# Mutations in a minibinder against adenosylcobinamide kinase

A lysine just beyond a glycine-rich loop marks one end of this site on bacterial adenosylcobinamide kinase. The site continues across several helices and a loop bearing phenylalanine and proline. All structures and outcomes here were computed, not measured.

Target sequence: MLRLVTGGSCSGKSAFAEKLAIEEKKKHPAGTLYYVATMVPYDEECQERIRRHRRMRKDKDFVTRECHTDLSSLTAEKEDVFLIECLSNLLANEMYEKTGRLQEKSSAPSCVEEVIAAPVRRLAGQCAAVIVVTNEVFSEGIAFPQETALYLQLLGKSNCLLARAADSVTEVICGIPVERKK

Starting binder: SSLAESLEEALRSGTEEEAAEALREFLEAVRSGASSEELGLAPGETPEEVARRFIKMYIYKILDD

Structure prediction before any mutation:
């Protein structure tokens, strides 16, 4: 099963996705509930965000897997549940980290399927559920730097590819989940 | 203070708009051939490496939940 959870910054999408993953795991008691952490700890502030999130999740029986690039490195047992948080940071890592597979601007749009979408679909076929958290591309009236235009384009493409493959798509707006696909 | 220091401050404590403006300024300086001293690069860093890191940090700032 593949579920996509979308929303803007501070929408409550993470809390909803965690709830969804915990509920799905209860249906599969033999499996492991994984939290896939994609954020790279590039400074002390970022490291503190990561540590805080780990503390919150540990009380909820998540097993953390760090995966900054290369989702195909994830392996699963049949009853496992994965929460991937988040696709937005993973894409940024694939585009801008030295180890990223989308660094070449001219080829990055054609490689999104292989680097982002196919690994997620494969993982969802191997386990009980994969829940992916992503961001909506637009933000109200924000003028993004020109250098981020490709990132926003590829995030939109990634979201569309995953939305087509997903069994459900939920948009979280001001803490309220809205089903967009069942 | 260097352009990198100003951008780091904007990313840490500025609004998204302030961070966007600081990022544009840094990237324009890179494109215009600013010196390592003006940019505030650490020894062994290239302007391109530092620019990629700051673009990612900006993305993390505006899309983090």
């Amino acid at each position: 099963m593949l579920r996509l959870v979308t929303g803007g910054s501070c929408s409550g999408k993470s809390a909803f996705a965690e709830k969804l993953a915990i509920e799905e795991k209860k249906k599969h008691p033999a499996g492991t509930l994984y939290y896939v952490a994609t954020m790279v700890p590039y400074d002390e502030e970022c490291q503190e965000r990561i540590r805080r999130h780990r503390r919150m999740r540990k009380d909820k029986d998540f097993v953390t897997r760090e995966c900054h690039t290369d989702l195909s490195s994830l392996t699963a047992e049949k009853e496992d549940v994965f929460l991937i948080e988040c696709l937005s940071n993973l894409l940024a890592n694939e585009m801008y980290e030295k180890t990223g597979r989308l660094q070449e601007k001219s080829s990055a749009p054609s490689c999104v399927e292989e680097v982002i979408a196919a690994p997620v679909r494969r993982l969802a076929g191997q386990c009980a559920a994969v829940i992916v958290v992503t961001n909506e591309v637009f933000s109200e009236g924000i003028a993004f730097p020109q250098e981020t235009a490709l990132y926003l384009q590829l995030l939109g493409k990634s979201n569309c590819l995953l939305a087509r493959a997903a069994d459900s798509v939920t948009e979280v707006i001001c803490g309220i989940p809205v089903e967009r696909k069942k | 203070s260097s352009l990198a220091e100003s951008l780091e401050e904007a990313l840490r404590s500025g609004t998204e708009e302030e961070a966007a403006e600081a990022l544009r300024e840094f990237l324009e300086a890179v494109r215009s051939g600013a010196s390592s001293e003006e940019l505030g690069l650490a020894p062994g860093e290239t302007p391109e490496e530092v620019a990629r890191r700051f673009i990612k940090m900006y993305i993390y700032k505006i899309l983090d939940d």

The 65-residue binder met the target through its second and third helices and an acidic tail. Each round was built on, and compared with, the best design so far.

## Round 1: K56M

Binder Lys56, in helix 3, lay against target Ala92 and Tyr96 and formed a salt bridge with Glu97. Methionine left predicted affinity about the same and was not kept. It retained those neighbours and added target Tyr42, so packing may have offset the lost charge pair.

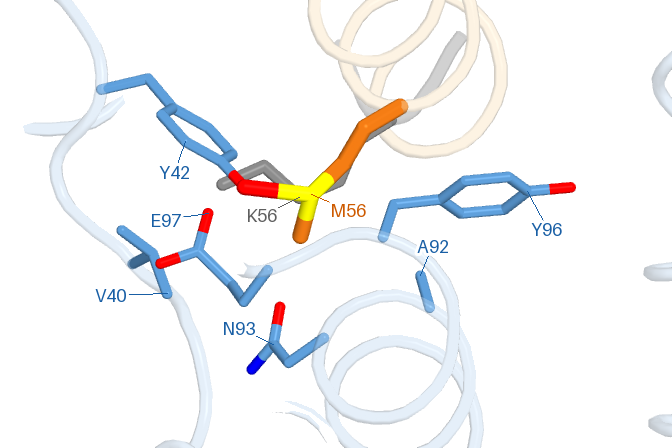
K56M near target Tyr42, Tyr96 and Glu97, with the old side chain gray, the new one orange and target residues blue. Here and below, any dashes link polar atoms that lie close in one sampled model; only those that persist from model to model count as bonds in the text.

## Round 2: I62W

Near the end of helix 3, binder Ile62 touched target Phe144 and made a backbone hydrogen bond to Ser9. Predicted affinity was lower with tryptophan. The hydrogen bond survived but the Phe144 contact did not, suggesting that the indole was too bulky to settle there.

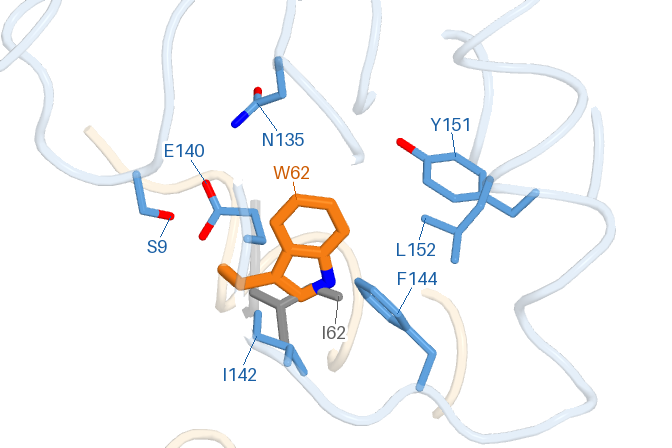
I62W with target Ser9, Ile142 and Phe144.

## Round 3: R24L

Binder Arg24, in helix 2, rested on target Pro145 and hydrogen-bonded to the Ala143 backbone. The mutation lowered predicted affinity. Leucine still reached Pro145, but its side chain cannot donate a hydrogen bond, a possible reason for the drop.

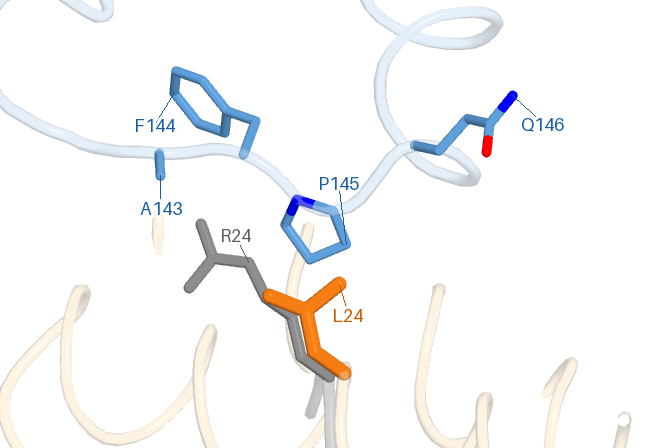
R24L beside target Ala143 and Pro145.

## Round 4: Y60N

From helix 3, binder Tyr60 contacted target Met39, Tyr42 and Asn89, with hydrogen bonds to Asn93 and the Val40 backbone. With asparagine, predicted affinity was essentially unchanged, and tyrosine stayed. Only the Tyr42 contact remained, so the contacts do not explain this tolerance.

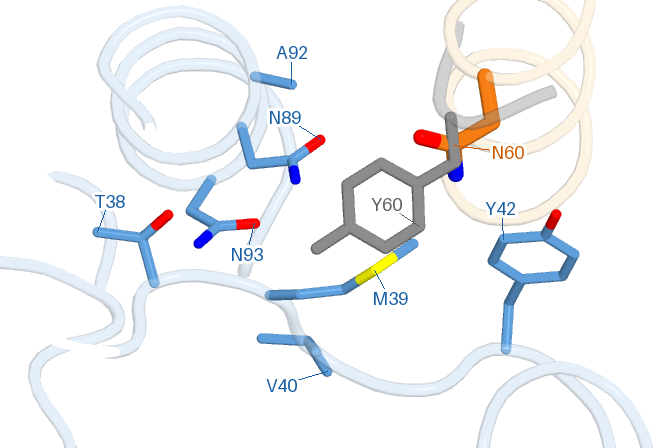
Y60N among target Met39, Val40, Tyr42 and Asn93.

## Round 5: L63F

Binder Leu63 closed helix 3 against target Ser88, Asn135 and Tyr151, its backbone hydrogen-bonded to Asn135. Phenylalanine gave higher predicted affinity and was carried forward. It lost the hydrogen bond but also reached target Leu152 and Leu155, probably filling a hydrophobic recess more fully.

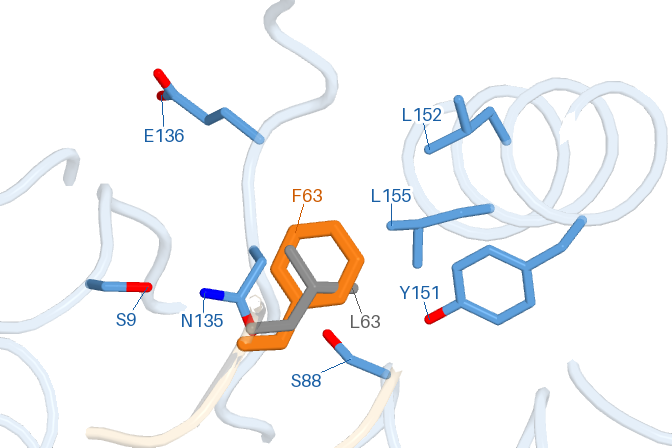
L63F with target Asn135, Tyr151, Leu152 and Leu155.

## Round 6: Y60L

Binder Tyr60 still spanned target Met39, Val40, Tyr42, Asn89 and Asn93. Predicted affinity fell when leucine replaced it. Leucine touched only Tyr42 and Asn89 and made no hydrogen bonds. Asparagine had shed more without penalty, in the earlier background, so lost contacts are an incomplete explanation.

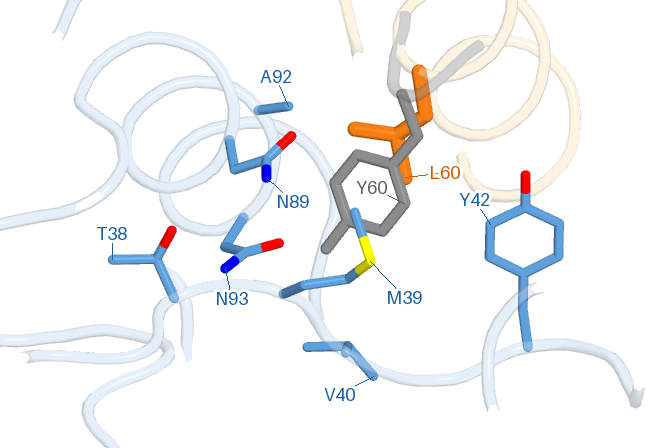
Y60L near target Tyr42, Asn89 and Asn93.

## Round 7: E16K

Binder Glu16, in helix 2, only grazed target Ile142. Reversing its charge raised predicted affinity, and the mutation was kept. Lysine lay along Ile142, hydrogen-bonded to target Ser9 and formed a salt bridge with Glu140. Charge complementarity probably helped, apparently enough to outweigh binder Arg24 losing its hold on target Ala143 and Pro145.

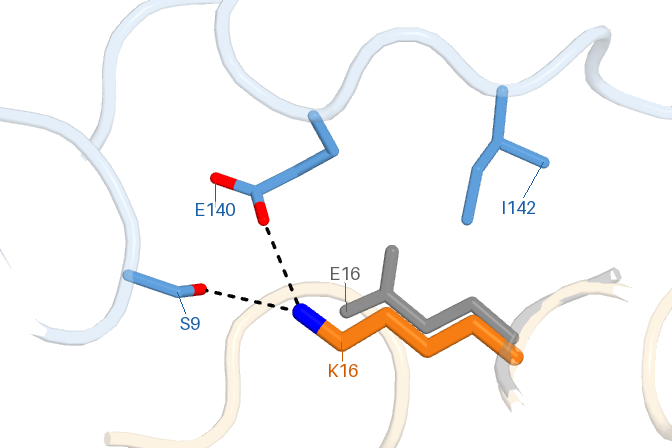
E16K with target Ser9, Glu140 and Ile142.

## Round 8: K56I, Y58F and I62V

In helix 3, binder Lys56 paired with target Glu97, binder Tyr58 touched target Phe144 and Pro145, and binder Ile62 met target Glu140, Ile142 and Phe144. Predicted affinity was higher with the three mutations, and all joined the best design so far.

Binder Ile56 traded the salt bridge for contact with target Tyr42, Phe58 added target Ile142, and Val62 kept its packing but lost the backbone bond to target Ser9. Binder Arg24 also regained its contacts. Better nonpolar fit is plausible, but no single mutation can be credited.

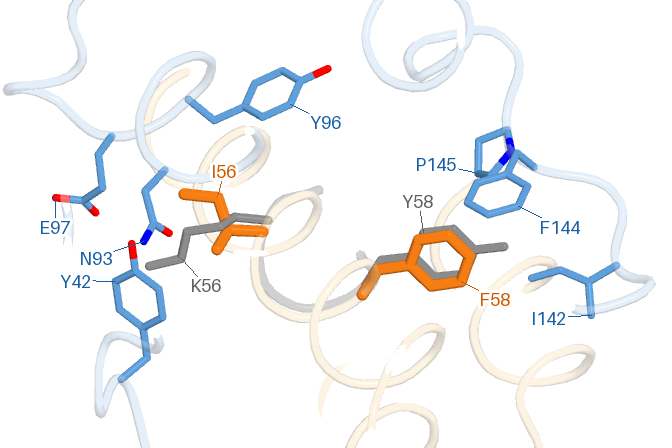
K56I and Y58F with target Tyr42, Glu97, Ile142 and Phe144.

## Round 9: I55V, F58N and V62E

Binder Ile55, in helix 3, leaned on target Tyr96, while binder Phe58 and Val62 covered target Ile142 and Phe144. This combination gave much lower predicted affinity.

Binder Val55 added target Thr148, but Asn58 scarcely reached target Phe144, Glu62 lost target Ile142, and binder Lys16 lost its salt bridge. Polar groups against a hydrophobic loop, including an acid near target Glu140, are a likely cause, although the mutations were not separated.

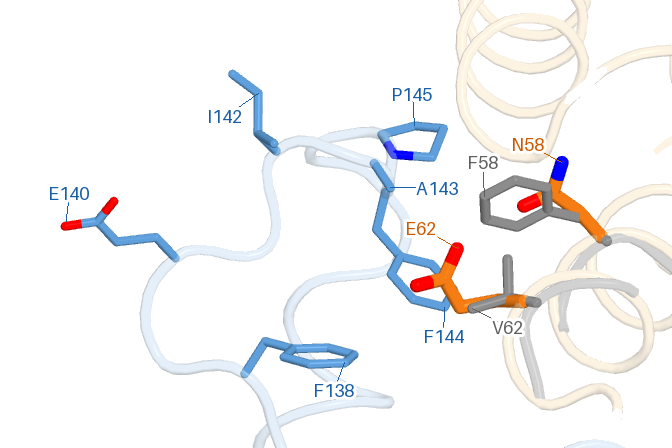
V62E and F58N beside target Glu140, Ile142 and Phe144.

## Round 10: R52H

The binder's Arg52, in helix 3, lay against target Tyr96 and hydrogen-bonded to its backbone. Histidine made little difference to predicted affinity and was not adopted. It reproduced both interactions, which may explain the tie.

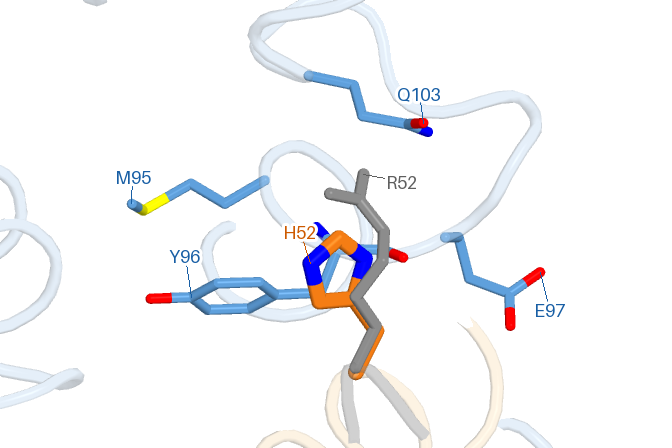
R52H near target Tyr96 and Gln103.

## Round 11: L27F, Y60F and F63Y

Binder Leu27, in helix 2, touched target Glu147, binder Tyr60 hydrogen-bonded to target Val40 and Asn93, and binder Phe63 occupied the recess by target Tyr151. Together the mutations lowered predicted affinity.

Binder Phe27 kept its contact, Phe60 lost both hydrogen bonds while gaining a backbone bond to target Arg49, and Tyr63 bonded to the backbone of target Val137. Removing one hydroxyl or burying another could have been costly, but neither was tested alone.

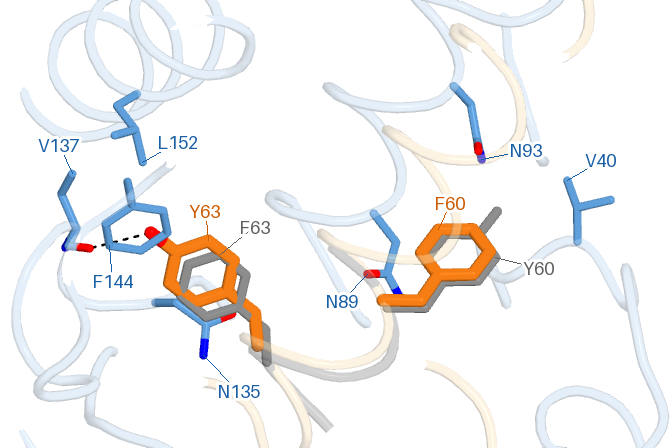
F63Y and Y60F with target Val40, Asn93, Asn135 and Val137.

## Round 12: L23H

In helix 2, binder Leu23 sat against target Pro145. Predicted affinity dropped with histidine. The contact persisted, but a polar ring may suit proline's nonpolar surface less well. Binder Lys16 also slipped off target Ile142.

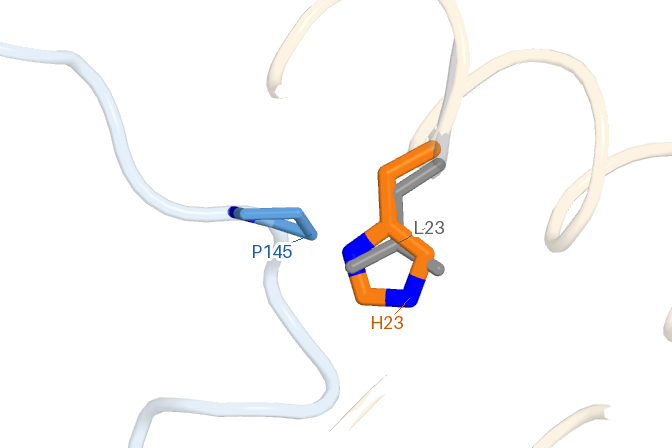
L23H beside target Pro145.

## Round 13: R31K

Binder Arg31, in helix 2, formed a salt bridge with target Glu147. Predicted affinity held roughly steady with lysine, so arginine remained. The bridge was preserved, suggesting that either positive side chain can serve.

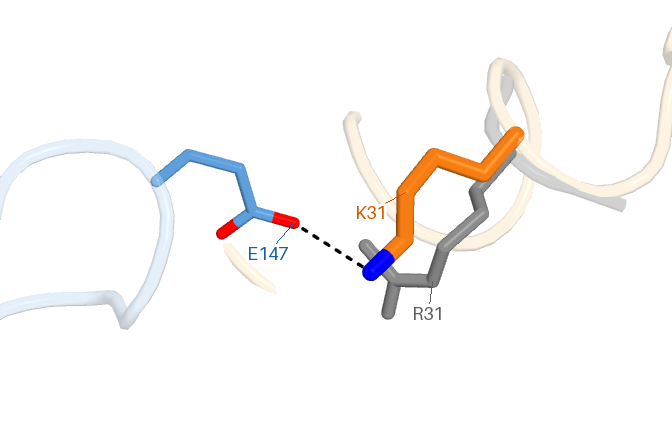
R31K with target Glu147.

## Round 14: R53E, I55A and K61E

Along helix 3, binder Arg53 touched target Tyr42, binder Ile55 touched target Tyr96, and binder Lys61 lay near the like-charged target Arg49. Predicted affinity was far lower after these mutations.

Binder Glu53 and Ala55 kept their partners, but Glu61 now approached target Glu45, and binder Asp65 neared target Glu85. Repulsion between acids and a smaller side chain at position 55 may both have contributed, in unknown shares.

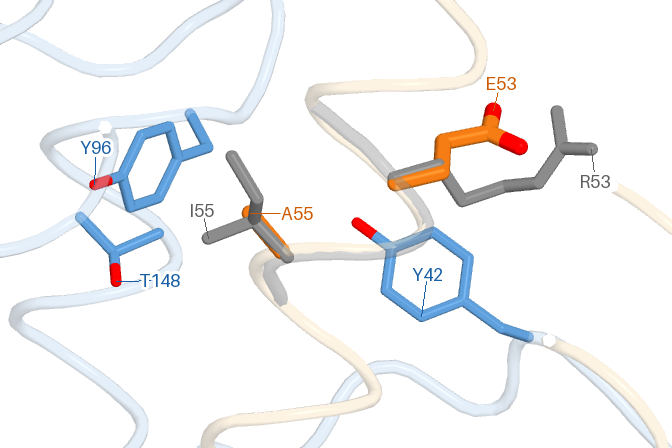
I55A and R53E near target Tyr42, Tyr96 and Thr148.

## Round 15: F63I

Binder Phe63 contacted target Ser88, Asn135, Glu140, Phe144, Tyr151 and Leu155. Isoleucine brought predicted affinity down. It gained target Val137 and a backbone bond to Asn135 but lost Glu140, Phe144 and Leu155. As with leucine, that bond seemed worth less than the ring's reach.

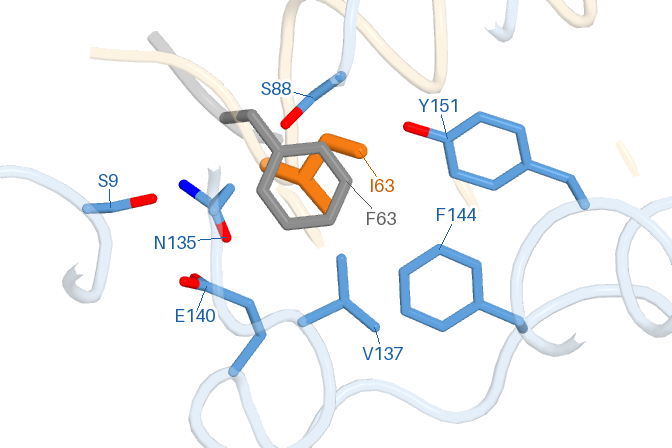
F63I among target Asn135, Val137, Phe144 and Tyr151.

## The best design and what the target favors

The round 8 design ranked highest, with far higher predicted affinity than the start and a confidently modelled interface. It carried E16K, K56I, Y58F, I62V and L63F.

Final binder: SSLAESLEEALRSGTKEEAAEALREFLEAVRSGASSEELGLAPGETPEEVARRFIIMFIYKVFDD

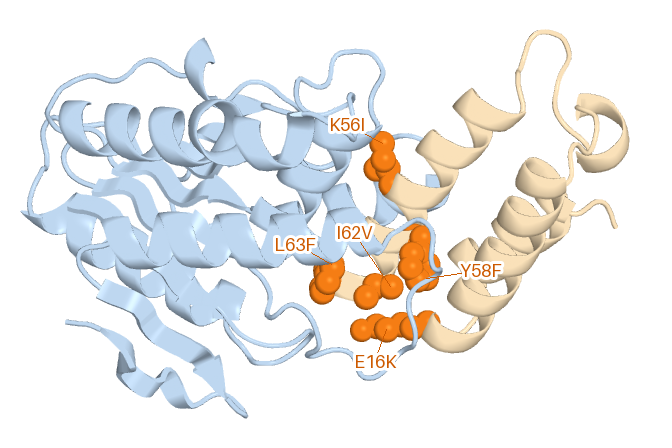
The final complex, with the target pale blue, the binder pale orange and side chains that differ from the start as orange spheres.

The predictions favor a hydrophobic face on binder helix 3, flanked by complementary charges. The clearest preferences are phenylalanine at binder position 63, against target Tyr151 and Leu155, and lysine at 16, facing target Glu140. Binder Ile56, Phe58 and Val62 are supported only as a set.

They also favor keeping binder Leu23 and Arg24 at target Pro145, and tyrosine at 60, although asparagine was tolerated there. Binder position 31 accepted lysine and 52 accepted histidine. The tail's Asp64 and Asp65 paired with target Arg49, Arg52 and Lys13 but were never varied.

Taken singly, the substitutions to avoid are tryptophan at 62, leucine at 24 or 60, histidine at 23 and smaller aliphatic side chains at 63. On evidence from combined mutations only, the predictions also disfavor polar residues at 58 and 62 and acids at 53 and 61.